# Point mutations in a nanobody against a Microvirga DUF1311 domain-containing protein

Target, the DUF1311 protein or one domain of it: MRYLPLAILVIIAASSTARAEDFCEGTTQYDMNMCAGREFEKTDKAMNERYAKLMKRLDPEDQVKLRQAQKAWVSYRQKMCEFEASGLGTVRSTIFAGCLTFITEGRIKYLEGHLNCEEGDLSCKGRSSDQN

Starting nanobody (VHH): QVQLVESGGGLVQAGGSLRLSCAASGSISGIYMIGWYRQAPGKQRELVAVIMSKGPRYYADSVEGRSTISSDNAKNTVYLQLSSLKPEDTAVYYCNALAFKFSPGVTMVMYWGQGTQVTVSS

Folding the sequences together gives this model.
């Protein structure tokens, strides 16, 4: 392969990138599953970023509590979406990934609620020392 | 609360074409996919085509190459173009919207239209 031009290696990399983007424009069950899975991966990453940011703002006791709650919630997410997608035929795997994305978006909103504390909200846990 | 209104069914000669429409209204922000199903007399309801909010489409083998699903987001309407119609395509065609709703966690909800009859004569 090294006796081939480096352009072949670039073409291979570009082909892999183009293939990944093509899933969300595709027309197969595989394309649906891959597109839905990629959207979940993006959403899951976004949630974990908010979780990490909130954890940095919490005292140690609350860190333990949130860590335990988050672990339980991840297990709940998996089991709930298994139940919601059960009994479905051709589109089950796609719907499962869509379910994971949807419930994870809700978790993001929950975590953001503690990161973006309203003035006077004593229930908000993630108030920065620089916020009032 | 999603409402689906189907149109475009009717009687057509074999080899002909029809365009079915599904207009969605109400609380449509949670719609994840819209699909077309059909049910012929004495048969089970079967998936025909699906379009997802993120763009992918799927076609059942029985209509692959003879159908196109598309959307007009400005009108909240999904279309199913059927061509090269065969008598075995005769069925009631149903629009379906699949949505996720918050309900301490997640609830999957399916909404169905009233159905539109497609009859293909030989």
């Amino acid at each position: 392969m090294r006796y081939l031009p480096l352009a072949i290696l670039v073409i291979i990399a570009a082909s892999s990138t183009a293939r990944a983007e093509d899933f969300c424009e595709g027309t197969t069950q595989y394309d649906m599953n891959m597109c839905a899975g990629r959207e979940f991966e993006k959403t899951d990453k976004a949630m974990n970023e908010r979780y990490a940011k909130l954890m940095k703002r919490l005292d140690p006791e609350d860190q333990v509590k949130l860590r335990q709650a988050q672990k339980a919630w991840v297990s709940y997410r998996q089991k709930m979406c298994e139940f919601e997608a059960s009994g479905l035929g051709t589109v089950r795997s796609t719907i499962f990934a869509g379910c994971l994305t949807f419930i994870t978006e809700g978790r993001i909103k929950y975590l953001e609620g503690h990161l973006n504390c309203e003035e006077g909200d004593l229930s908000c846990k993630g108030r920065s020392s620089d916020q009032n | 609360q999603v409402q689906l209104v189907e149109s475009g069914g009717g009687l057509v000669q074999a080899g002909g074409s029809l365009r079915l429409s599904c207009a969605a209204s109400g609380s449509i922000s949670g719609i994840y996919m819209i699909g077309w199903y059909r049910q012929a007399p004495g048969k089970q309801r079967e998936l025909v085509a699906v379009i997802m909010s993120k763009g992918p489409r799927y076609y059942a083998d029985s209509v692959e190459g003879r159908s196109t699903i598309s959307s007009d987001n400005a009108k909240n309407t999904v279309y199913l173009q059927l061509s090269s119609l065969k008598p075995e395509d005769t069925a009631v065609y149903y629009c379906n919207a699949l949505a996720f709703k918050f309900s301490p966690g997640v609830t999957m909800v399916m909404y169905w239209g009233q159905g539109t009859q497609v009859t293909v004569s030989s």

The site was largely helical. Binder CDR2 lay against target C24, the G26–T28 loop and helical residues from Q29 to E39. CDR1 and CDR3 covered a hydrophobic patch formed by target I95, G98, C99, F102 and I103. Residues are numbered sequentially along each chain, without an antibody scheme. All structures and binding outcomes were computed predictions, not measurements.

(1) Versus the parent (the best design so far), the Y58->M variant was predicted to be an equally good binder. In CDR2, methionine touched the same target residues as tyrosine (T28, Q29, M32 and T90), suggesting that the ring was dispensable. Binder V50 gained contact with target M32, while binder M33 lost target I95. The parent was retained.

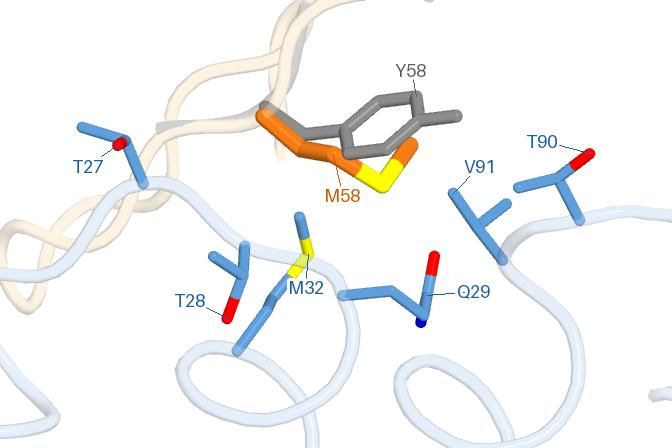
Y58->M near target T28, Q29, M32 and T90, with the old side chain gray, the new one orange and target residues blue. Dashes in these pictures mark polar contacts in a single prediction; the text follows the consensus of the predictions, so the two can differ.

(2) The predicted effect of M33->R was a greatly weakened interaction. The CDR1 methionine had rested on target I95, whereas the variant could not be placed reliably. A charge was probably poorly tolerated against this nonpolar surface.

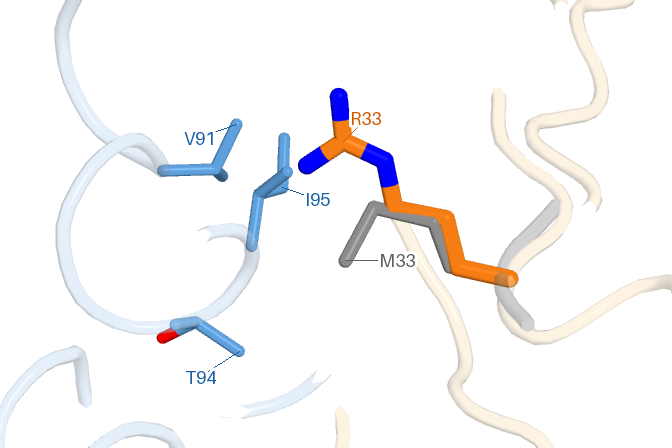
M33->R overlaid on the parent's pose, with target V91, T94 and I95.

(3) In this binder, M108->V boosted predicted binding. This CDR3 residue kept its backbone hydrogen bond to target E84 and now packed against E84 instead of L88. Binder M33 also reached target V91. The shorter, branched side chain may have seated the loop more closely. This variant became the parent.

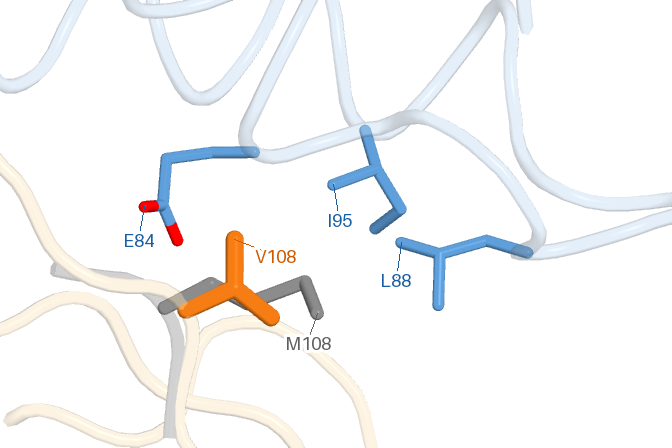
M108->V with target E84, L88 and I95.

(4) The model suggested that Y58->N left affinity about where it was. Asparagine gave up target T90, stayed against T28, Q29 and M32, and formed hydrogen bonds with Q29, including its backbone. The polar bonds may have offset the lost packing. The mutation was not kept.

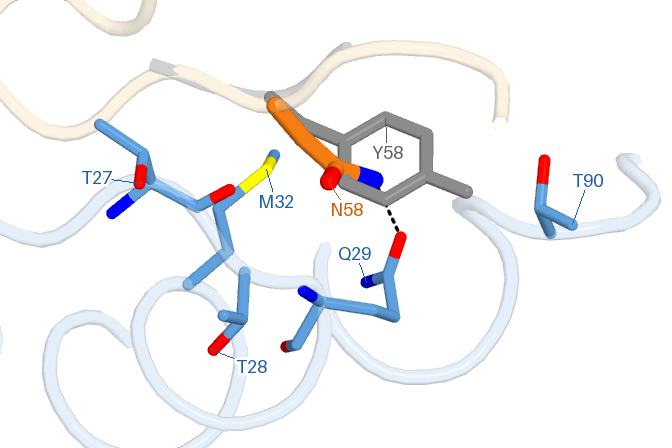
Y58->N with target T28, Q29, M32 and T90.

(5) Compared with the parent, the F102->Y variant was expected to bind about equally well. Either ring at this CDR3 position lay against the target's own F102, and the added hydroxyl made no evident contribution. The parent was unchanged.

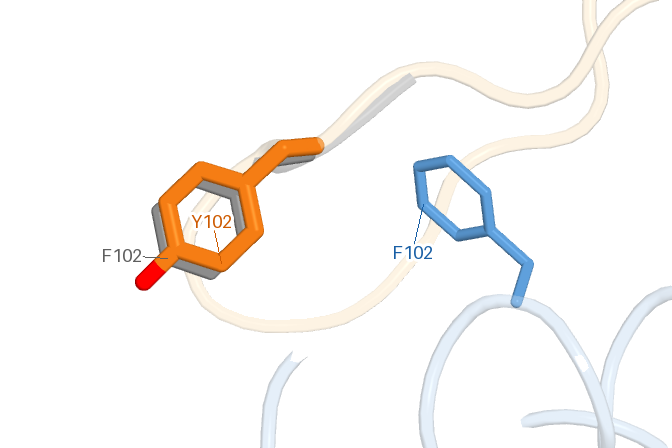
Binder F102->Y beside target F102.

(6) The main finding for F100->R was that it sharply weakened the modelled interaction. The CDR3 phenylalanine had spanned target I95, G98, C99 and F102, and with arginine no dependable binding mode emerged. The patch probably needed a nonpolar partner and could not compensate for burying a charge.

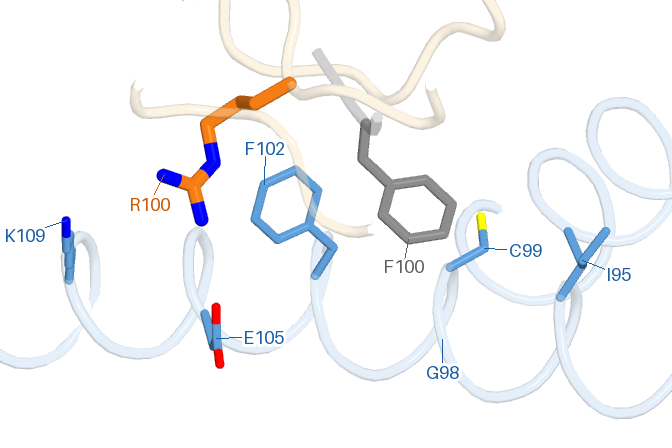
F100->R with target I95, G98, C99, F102, E105 and K109.

(7) In this nanobody, P56->A improved predicted binding. Alanine preserved the CDR2 contacts with target C24, M32 and C35 and added a main-chain hydrogen bond with C24, plausibly because it has the amide hydrogen that proline lacks. Binder M52 gained target C35 and A36, and binder M33 gained target T94, although binder Y58 lost target T28. The mutation was carried forward.

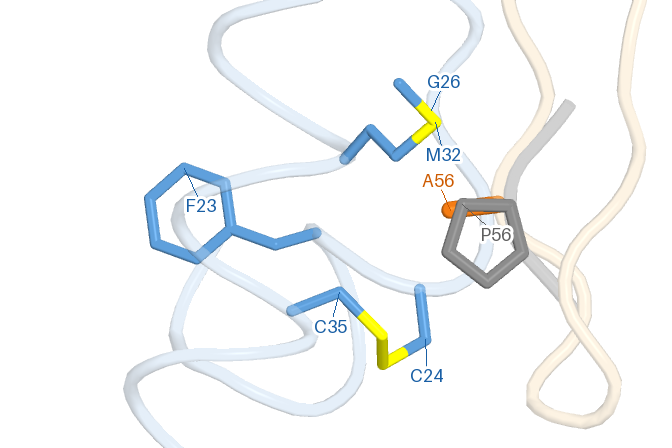
P56->A with target C24, M32 and C35.

(8) The model indicated that G55->M left affinity lower than before. Both residues only grazed target C24, so the larger side chain added no useful packing. Binder R57 lost its hydrogen bond to the backbone of target E25, suggesting a disturbed CDR2 loop.

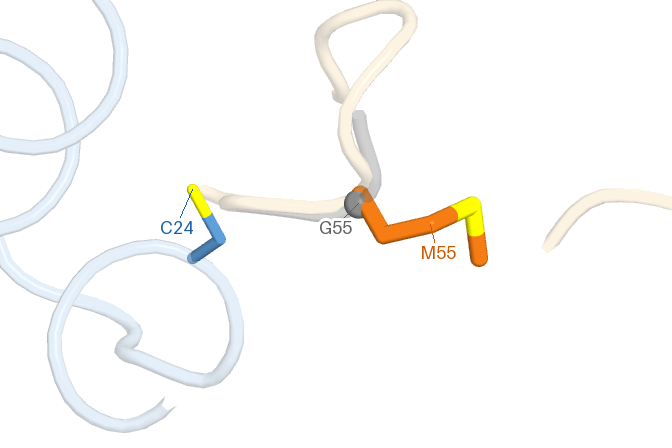
G55->M beside target C24.

(9) Versus the parent, the V50->R variant was predicted to be a comparable binder. This CDR2 position exchanged target M32 for V91. Binder M33 shifted from target T94 to M32, while binder L47 and Y58 lost target T90 and M32, respectively. The contacts did not explain why this reshuffling was neutral. Valine was retained.

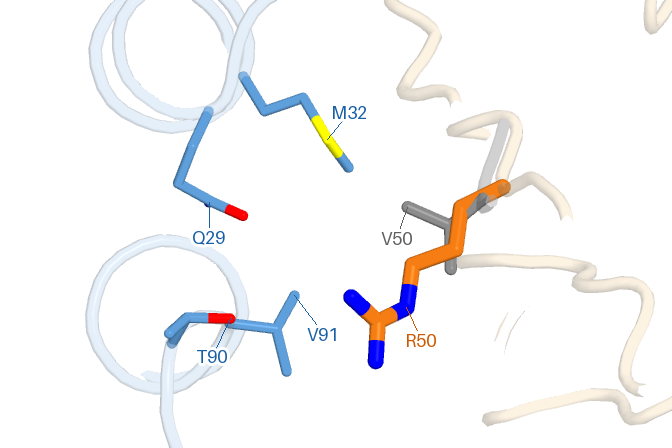
V50->R with target Q29, M32, T90 and V91.

(10) The computed effect of G55->T was a much weaker interaction. Contact with target C24 remained marginal, but binder M52, K54 and A56 lost their packing against target C35, E39 and M32, respectively. Together with the methionine result, this suggested that the loop relied on glycine's small size or backbone freedom.

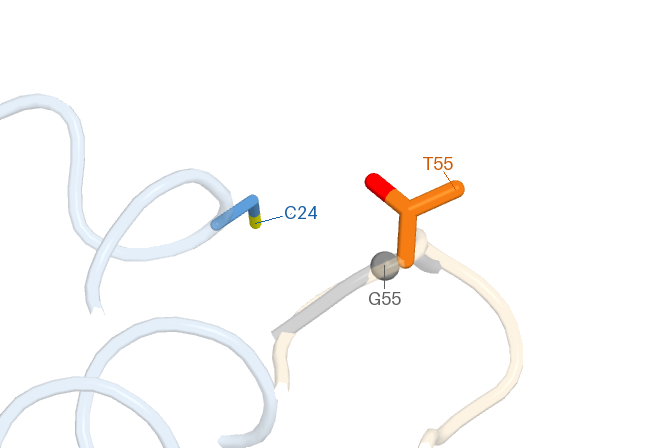
G55->T beside target C24.

(11) In this binder, V50->A did not appreciably alter predicted binding. Alanine scarcely reached target M32, but binder M33 picked up that contact, and binder R57 gained a main-chain hydrogen bond with target T28. Position 50 appeared tolerant of both small and large residues. The parent stayed the same.

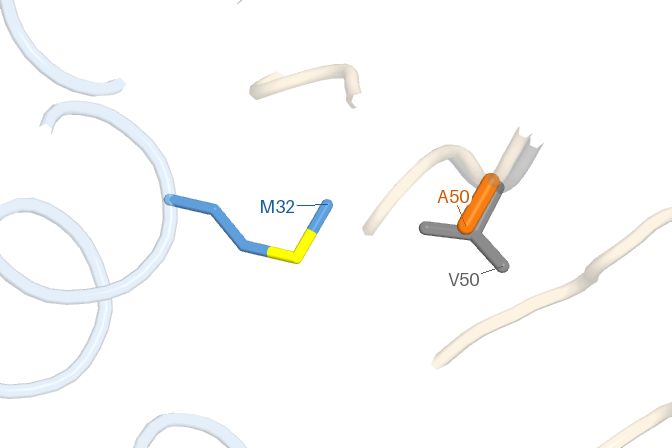
V50->A beside target M32.

(12) According to the model, A56->K left affinity roughly unchanged. Lysine lost target M32 and C35 but still touched C24 and hydrogen-bonded to its backbone. Binder framework residues Y37 and L47 gained target V91 as CDR1 lost some packing. The C24 bond, shared by alanine and lysine, may have mattered more than side-chain size. Alanine was kept.

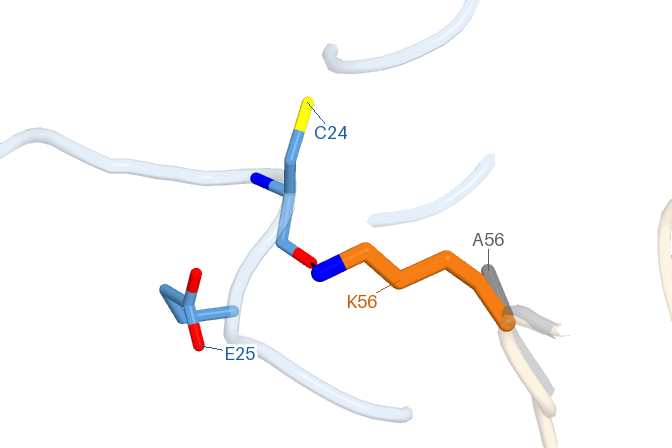
A56->K with target C24 and E25, the parent overlaid on the variant's pose.

(13) Relative to the parent, the F100->E variant was predicted to be a far weaker binder. No reliable complex was obtained once the ring covering target I95, G98, C99 and F102 was gone. Both charges had now fared badly here, pointing to a need for hydrophobic packing.

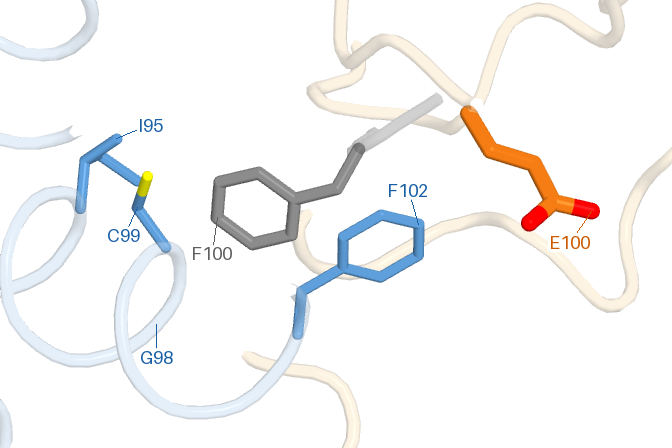
F100->E overlaid on the parent's pose, with target I95, G98, C99 and F102.

(14) The result for F100->W was a weaker modelled interaction. Tryptophan still covered target I95, G98, C99 and F102, so the contacts alone did not account for the decline. Its bulkier ring may have fitted the patch less well, and phenylalanine stayed.

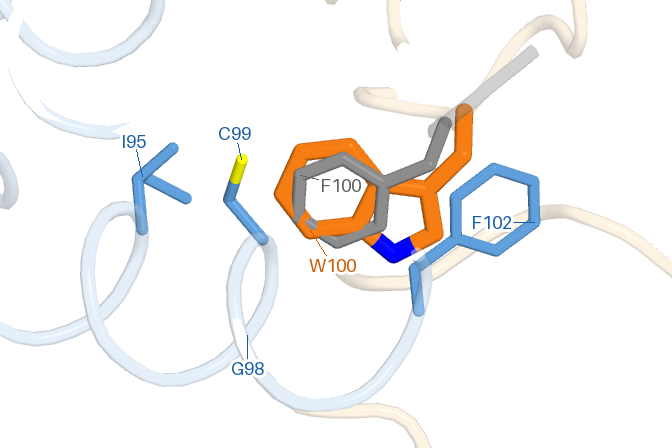
F100->W with target I95, G98, C99 and F102.

(15) In the parent carrying M108->V + P56->A, Y58->M boosted predicted binding. Methionine kept target Q29, M32 and T90 and recovered T28, which tyrosine no longer reached. That recovery may explain why a previously neutral mutation now helped. Binder V50 gained target V91, while binder M52 lost target T94. Binder R57 also bonded to the backbone of target T28, although it had done so without benefit in variant 11. This variant became the parent.

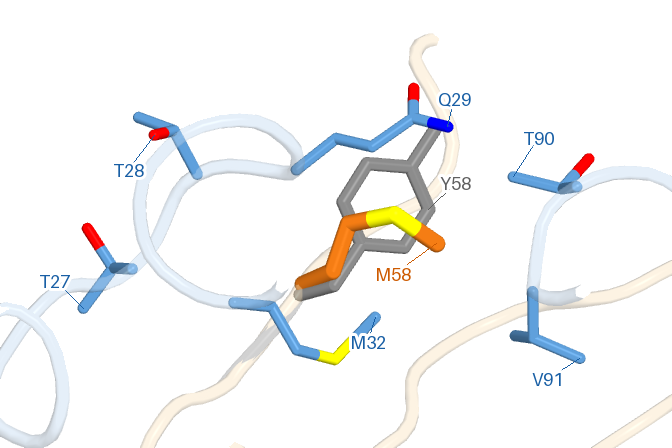
Y58->M with target T27, T28, Q29, M32, T90 and V91.

(16) The model suggested that F102->D left affinity far lower than before. Binder F102 had only brushed target F102 in this parent, yet the variant had no trustworthy pose. Such light contact hardly explained the loss. Since tyrosine was tolerated, a charge beside the hydrophobic patch or an altered CDR3 shape may have been responsible.

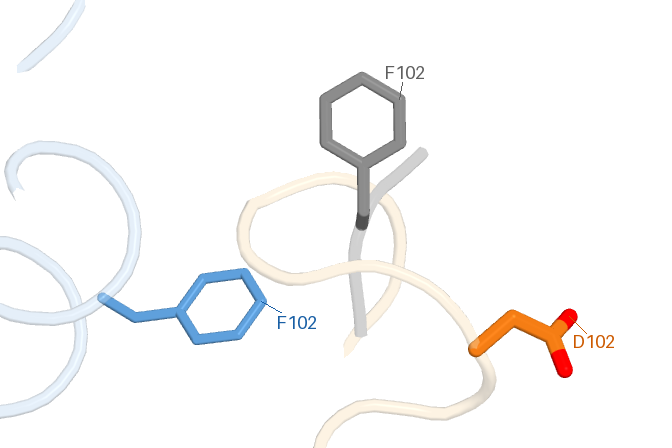
Binder F102->D overlaid on the parent's pose, with target F102.

The best design was P56->A + Y58->M + M108->V. It was predicted to bind far better than the starting nanobody, with moderate confidence in its modelled interface.

Final sequence: QVQLVESGGGLVQAGGSLRLSCAASGSISGIYMIGWYRQAPGKQRELVAVIMSKGARMYADSVEGRSTISSDNAKNTVYLQLSSLKPEDTAVYYCNALAFKFSPGVTVVMYWGQGTQVTVSS

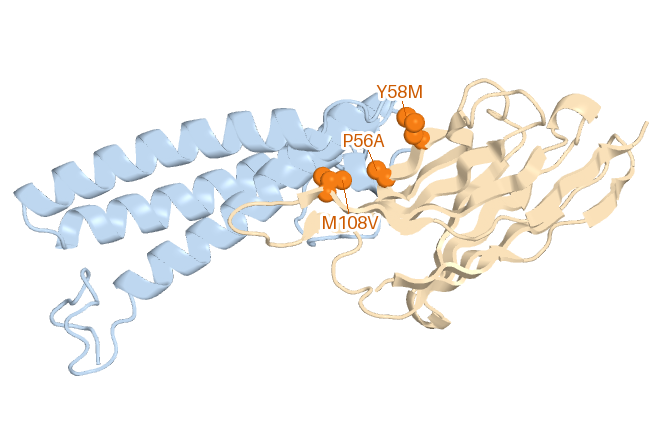
The final complex, with the target pale blue, the binder pale orange and the side chains that differ from the start as orange spheres.

Overall, the predictions favored nonpolar cover for the target helix from I95 to I103, supplied by binder Y32, M33, L98, F100 and V106. Phenylalanine was the best residue tried at binder position 100, and either phenylalanine or tyrosine served at 102. Compact valine was preferred to methionine at 108, whose backbone bonded to target E84.

In CDR2, the predictions favored glycine at 55, a residue at 56 able to hydrogen-bond to target C24, and, once the other two mutations were present, methionine at 58. In the final model, binder R57 bonded along the target loop backbone, binder M52 lay against target M32, C35 and A36, and binder K54 formed a salt bridge with target E39. Binder position 50 was permissive. The changes predicted to be worth avoiding were charged residues at 33, 100 or 102, a larger ring at 100, and replacement of glycine at 55.